Client: The target is the FAD-binding FR-type domain of phthalate dioxygenase reductase from Burkholderia cepacia.

Target sequence: DGFLRLKIASKEKIARDIWSFELTDPQGAPLPPFEAGANLTVAVPNGSRRTYSLCNDSQERNRYVIAVKRDSNGRGGSISFIDDTSEGDAVEVSLPRNEFPLD

Starting nanobody: EVQLVESGGGVVQPGGSLRLSCAASGFTFSLYFMYWYRQAAGIERELIASISFIGGTGYVKSVKGRFTISRDNSENTMYLQMNSLRAEDTGLYYCAKQPALFAEGYDEDNPLKLYWGQGTLVTVSS

A model of the two together, with the target as the first chain:
Amino acid sequence: DGFLRLKIASKEKIARDIWSFELTDPQGAPLPPFEAGANLTVAVPNGSRRTYSLCNDSQERNRYVIAVKRDSNGRGGSISFIDDTSEGDAVEVSLPRNEFPLD
Amino acid sequence: EVQLVESGGGVVQPGGSLRLSCAASGFTFSLYFMYWYRQAAGIERELIASISFIGGTGYVKSVKGRFTISRDNSENTMYLQMNSLRAEDTGLYYCAKQPALFAEGYDEDNPLKLYWGQGTLVTVSS
């Protein structure tokens, strides 16, 4: 498993306490493809790692989209990601995993 | 209580088409990722398609281009349009629901436990 260094191309509040992040290659290259059940692990600014399911259509090759609920319940990973990032920032993410584990 | 009820299965010749439905109740359908799995005899269930809360879709390679997943949030129903069916598509088809809301993250070390329907049988035979 390698990590990708992507750019936050868009950060948009889409509902109460929920932000959408569009992640792209900093030089505009196509991203590794993903399939059903794909998820992405994000290294957030506070040092924790959080995993989110990809929301966009898998036919898209130029972006990954995740939705993140700002939630004080955990170790602050979602708060850190939402509060401590801006459009244009770099973020490190895993390669997409295409398997959704059973049980 | 979460309920997922699949329908639309049946017997079809190779090259044929079927449309499966998954009627959902007991939760706010629009807030969850939904999935189709299938299980052939003697094999573990396999994920074949996913659809996000906003309609983004994913497929495994064996069905990509032949199957289309969709959802109708106003009817609390997910669909699977299956075209160009092959004998290897025979199996029991299940819809499944992710337990967490679409935007809740999770730890890699805590595998998610899906909610399952009872399945609908698809038989592709000549």

Consultant: However plausible, the structures and binding effects here are predicted, not measured.

Client: Numbering each chain sequentially, the first candidate is E108T in CDR3, where the glutamate forms a salt bridge with target R97. What happens?

Consultant: Predicted affinity rises, making this the current lead. The threonine only grazes target T51 and R97, so the contacts don't explain the gain.

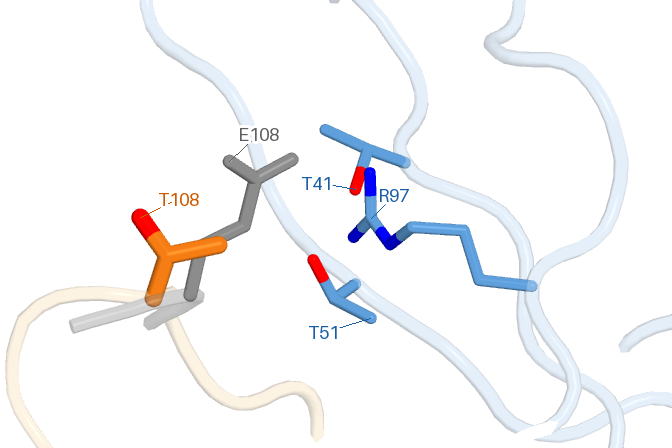
E108T, with the old side chain gray, the new one orange, and target T41, T51 and R97 blue. Each close-up shows one of several predicted models, with close polar atoms joined by dashes; only those that persist from model to model count as bonds in the text.

Client: What about N110W with L114I in CDR3? Binder N110 has no stable partner, and L114 brushes target L102.

Consultant: Predicted affinity falls sharply. The tryptophan skims target R75 and the isoleucine meets target F100, but binder T57 loses a hydrogen bond to target D57, and binder W116 leaves target L102. Those losses may outweigh the gains.

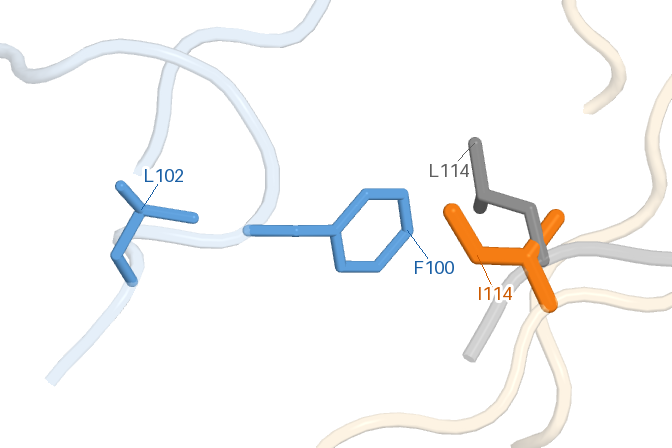
L114I with target F100 and L102.

Client: And A103G? This CDR3 alanine nestles against target I18, A67, V68 and K69, with a backbone hydrogen bond to K69.

Consultant: Predicted affinity is about level, and the current lead stays. The glycine bonds to the backbone of target S53 instead. Neighbouring loop contacts disappear, perhaps offset by new framework contacts with target F100 and L102.

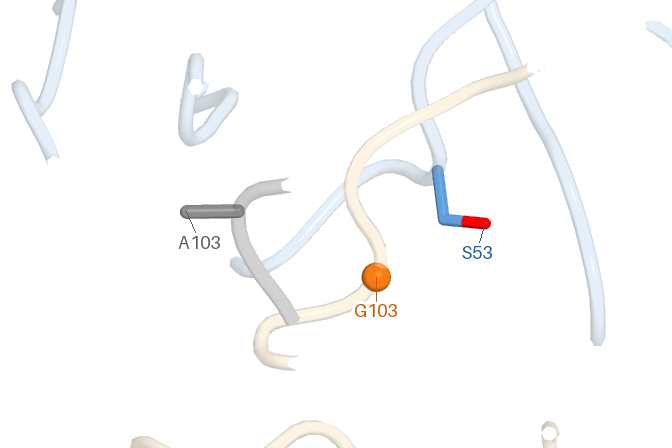
A103G with target S53, the old binder overlaid on the new pose.

Client: How does P111Y fare? The CDR3 proline lightly touches target P101.

Consultant: It lowers predicted affinity. The tyrosine rests against target P101, but binder A103 loses target I18 and binder W116 loses target L102. Proline's rigidity may help position the loop.

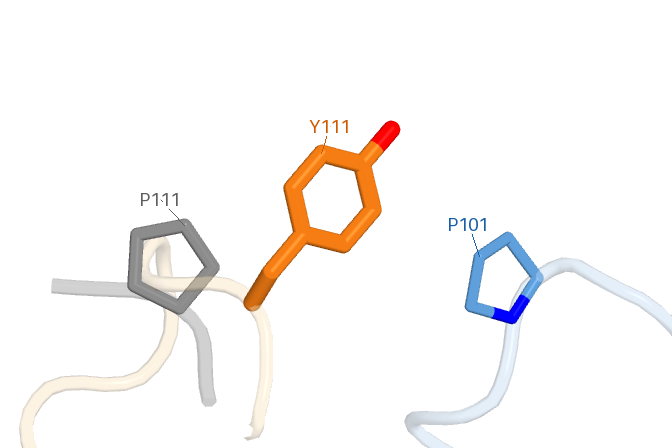
P111Y beside target P101.

Client: What of L101Q, at a CDR3 leucine that just reaches target K69?

Consultant: Predicted affinity falls. Glutamine makes only glancing contact with target I18 and K69, while framework contacts around target L102 rearrange. No clear cause emerges.

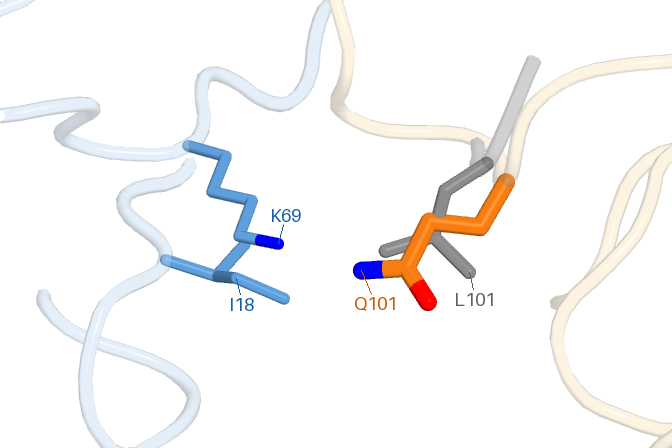
L101Q with target I18 and K69.

Client: The next candidate pairs T57A with E104S. In CDR2, T57 hydrogen-bonds to target D57 and S58; in CDR3, E104 brushes target T51, Y52 and K69.

Consultant: Predicted affinity rises, and both mutations join E108T in the current lead. The alanine holds target D57 and S58 through its backbone, and the serine stays near target T51 and Y52. Binder Y59 and L112 gain backbone bonds to target A36 and P101, respectively. The nanobody may sit better overall, though this pair alone can't show which mutation helps.

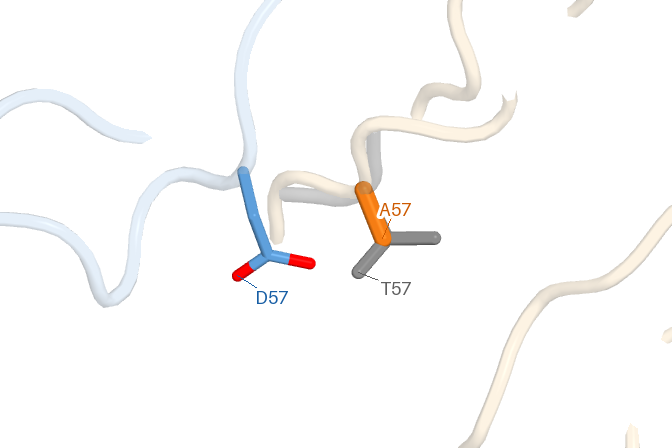
T57A beside target D57.

Client: What about G56F with T108F? G56 in CDR2 skims target C55, N56 and D57, while binder T108 lies against target T51 and hydrogen-bonds to R97.

Consultant: There is a large fall in predicted affinity. Binder F56 adds little contact, F108 settles against target T41 and R49, and binder S52 loses its hold on target C55. Accommodating two rings may displace the loops.

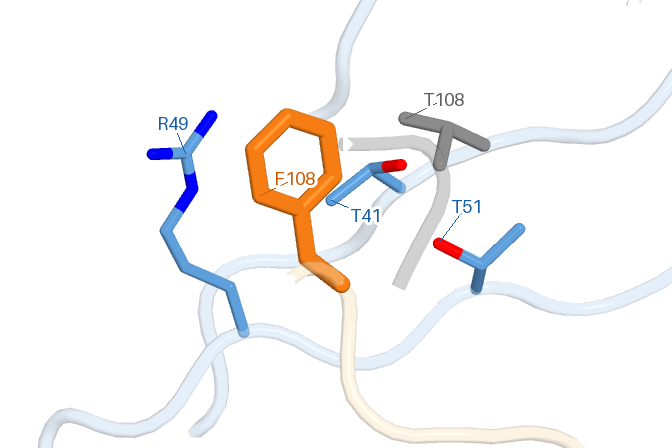
T108F with target T41, R49 and T51, the old binder overlaid on the new pose.

Client: And S50L with G105W? In CDR2, S50 touches target A36 and hydrogen-bonds to the target G37 backbone. In CDR3, the G105 backbone bonds to target R50.

Consultant: Predicted affinity falls steeply, and the nanobody can't be placed reliably. One or both sites may lack room for a large side chain.

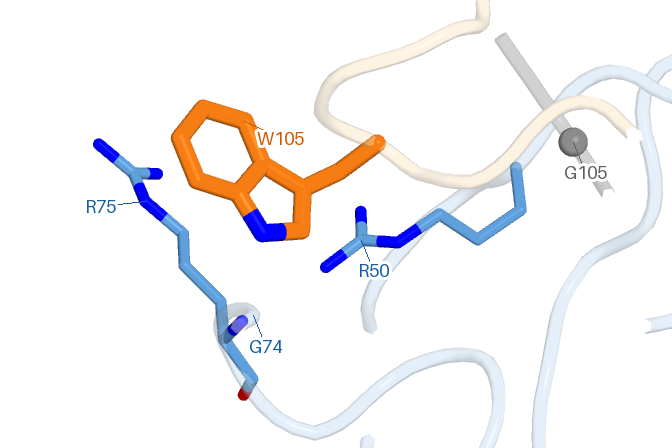
G105W with target R50, G74 and R75, the old binder overlaid on the new pose.

Client: How about F53H with T108E? F53 in CDR2 contacts target I14, C55 and A67, and binder T108 engages target T51 and R97.

Consultant: Predicted affinity rises slightly, so this becomes the current lead. The histidine keeps only target C55, while the restored glutamate forms a salt bridge with target R97 and a hydrogen bond with T41. These polar contacts may offset the lost packing, but removing this glutamate helps in the first candidate, so it can't simply take the credit.

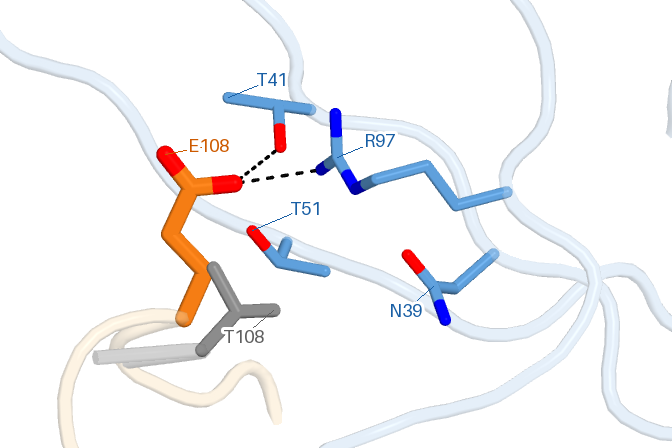
T108E with target N39, T41, T51 and R97.

Client: Next is S52I with K113R. S52 in CDR2 touches target C55 and hydrogen-bonds to its backbone; K113 in CDR3 lies against target D103.

Consultant: Predicted affinity falls far below the current lead's. The arginine gains a salt bridge with target D103, but the nanobody shifts: the isoleucine meets target A36, and binder F33 leaves target L54 and C55. Losing the serine hydroxyl plausibly unseats CDR2.

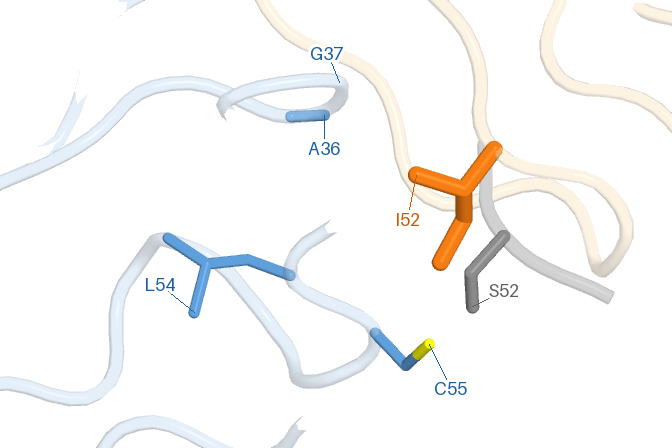
S52I with target A36, G37, L54 and C55.

Client: What does Y59K do? This CDR2 tyrosine pairs backbone to backbone with target A36.

Consultant: Predicted affinity falls. The lysine loses that bond and only grazes target E35, A36 and S58. The ring may help align the backbone, which a positive charge near target E35 apparently can't make up for.

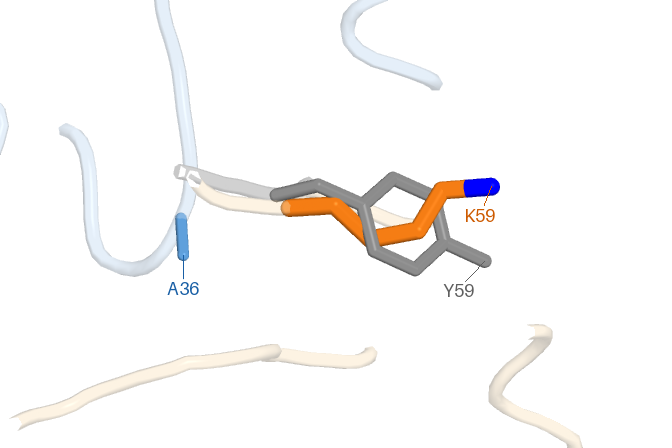
Y59K beside target A36.

Client: And F33M with K113N? F33 in CDR1 covers target S53, L54 and C55, and binder K113 meets target D103.

Consultant: The pair brings a steep fall in predicted affinity. The asparagine retains target D103, but the methionine reaches only target S53 and C55, and binder A103 loses target I18, A67 and V68. A flexible chain may support this patch less well than a flat ring, though either mutation could be responsible.

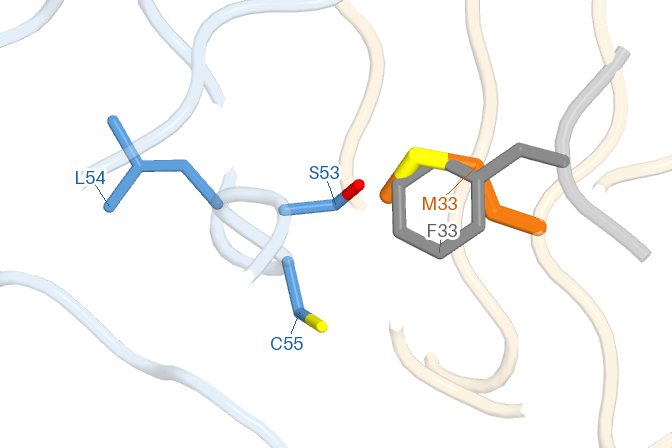
F33M with target S53, L54 and C55.

Client: What about L101D with K113P? Binder L101 brushes target K69, and binder K113 again rests against target D103.

Consultant: Predicted affinity hardly moves, so neither is kept. The aspartate forms a salt bridge with target K69, while the proline has no lasting contact. Gain and loss may cancel.

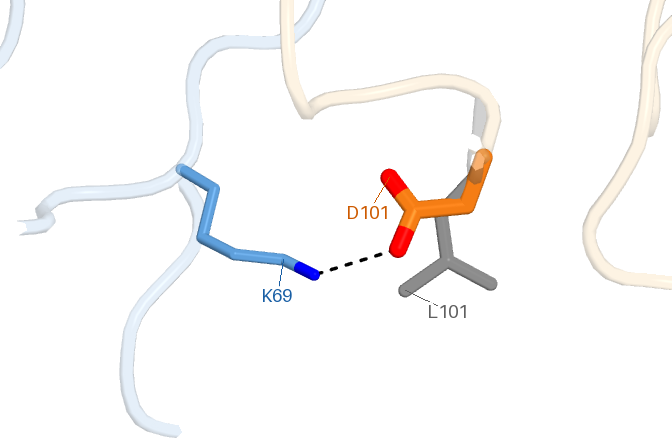
L101D beside target K69.

Client: How does Y35I fare? This CDR1 tyrosine leans on target F100.

Consultant: Predicted affinity falls sharply. Isoleucine still touches target F100, but binder Y59, Y106 and E108 lose polar bonds to target A36, N39 and R97, respectively. The aromatic ring may set the spacing for the wider interface.

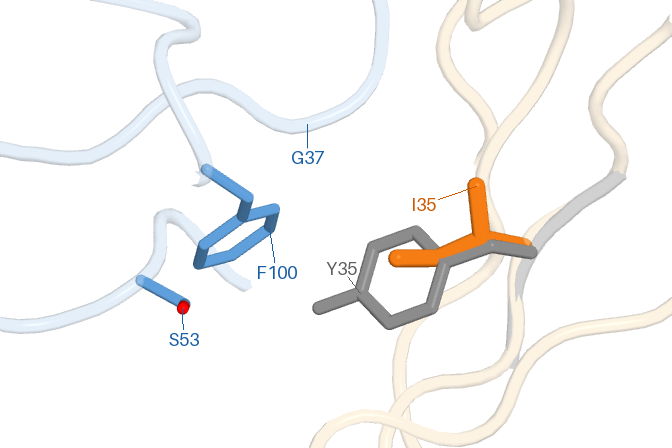
Y35I with target G37, S53 and F100.

Client: And the reversal A57T? The alanine's backbone bonds to target D57 and S58.

Consultant: Predicted affinity is essentially unchanged, and alanine stays. Threonine keeps those bonds and adds a side-chain bond to target D57, without evident benefit. That suggests E104S drives the earlier paired gain, although the background now differs.

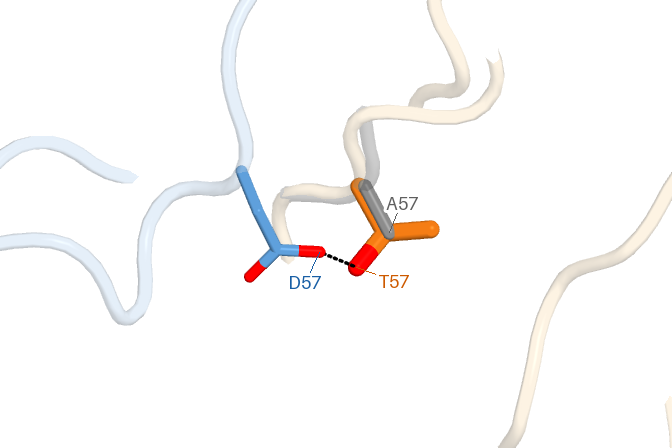
A57T beside target D57.

Client: What of G56M with G105F? Binder G56 skims target C55, N56 and D57, and binder G105 has its backbone bond to target R50.

Consultant: Predicted affinity falls a long way, with no dependable bound structure to inspect. Both loops may rely on glycine's small size or backbone freedom, but neither mutation appears alone.

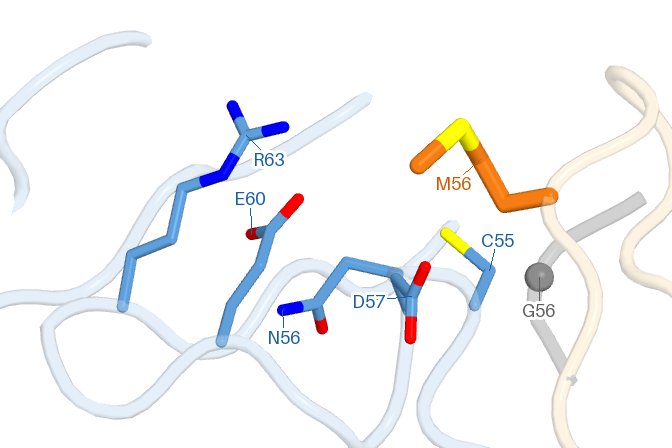
G56M with target C55, N56, D57, E60 and R63.

Client: And G58W with S104K? G58 in CDR2 lightly touches target E35, A36 and S58; binder S104 grazes target T51 and Y52.

Consultant: Predicted affinity falls heavily, and the binding arrangement is uncertain. Crowding by the tryptophan, or repulsion between the lysine and nearby target K69, might contribute.

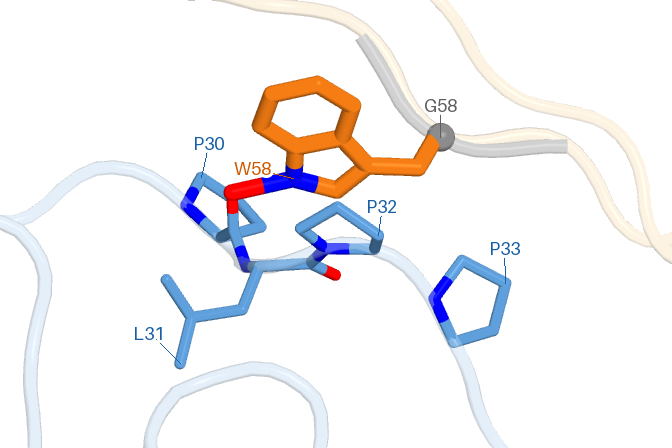
G58W with target P30, L31, P32 and P33, the old binder overlaid on the new pose.

Client: Which candidate is best overall?

Consultant: The current lead, carrying F53H, T57A and E104S, with position 108 back to glutamate. Its predicted affinity is far above the starting nanobody's, and its interface is modelled with confidence.

Final sequence: EVQLVESGGGVVQPGGSLRLSCAASGFTFSLYFMYWYRQAAGIERELIASISHIGGAGYVKSVKGRFTISRDNSENTMYLQMNSLRAEDTGLYYCAKQPALFASGYDEDNPLKLYWGQGTLVTVSS

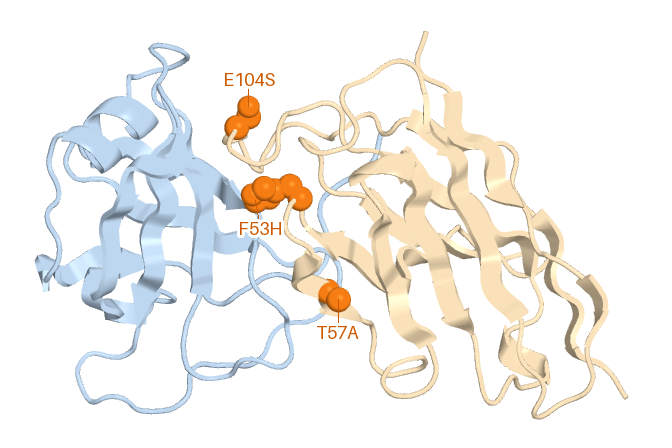
The final complex, with the target pale blue, the binder pale orange, and side chains that differ from the start as orange spheres.

Client: So what does this target want from a binder?

Consultant: The predictions favor aromatic rings at binder 35, against target F100, and at binder 59, whose backbone pairs with target A36. Less directly, paired mutations support phenylalanine at binder 33 and small hydrogen-bonding serines at 50 and 52, facing the backbones of target G37 and C55. Binder 57 works through its backbone and accepts alanine or threonine.

In CDR3, they favor proline at 111 and probably a small, neutral residue at 104, while the choice of threonine or glutamate at 108 is unsettled. Binder F102 and A103 cover target I18 and A67, binder Y106 bonds to target N39 and T51, and binder L112 and L114 supply hydrophobic contact with target F100.

The predictions disfavor replacing the CDR1 rings with aliphatic chains, and every candidate with bulk at binder glycine 56, 58 or 105 fares far worse, though always alongside another mutation. They favor preserving the existing fit and backbone hydrogen bonds over adding a salt bridge at their expense.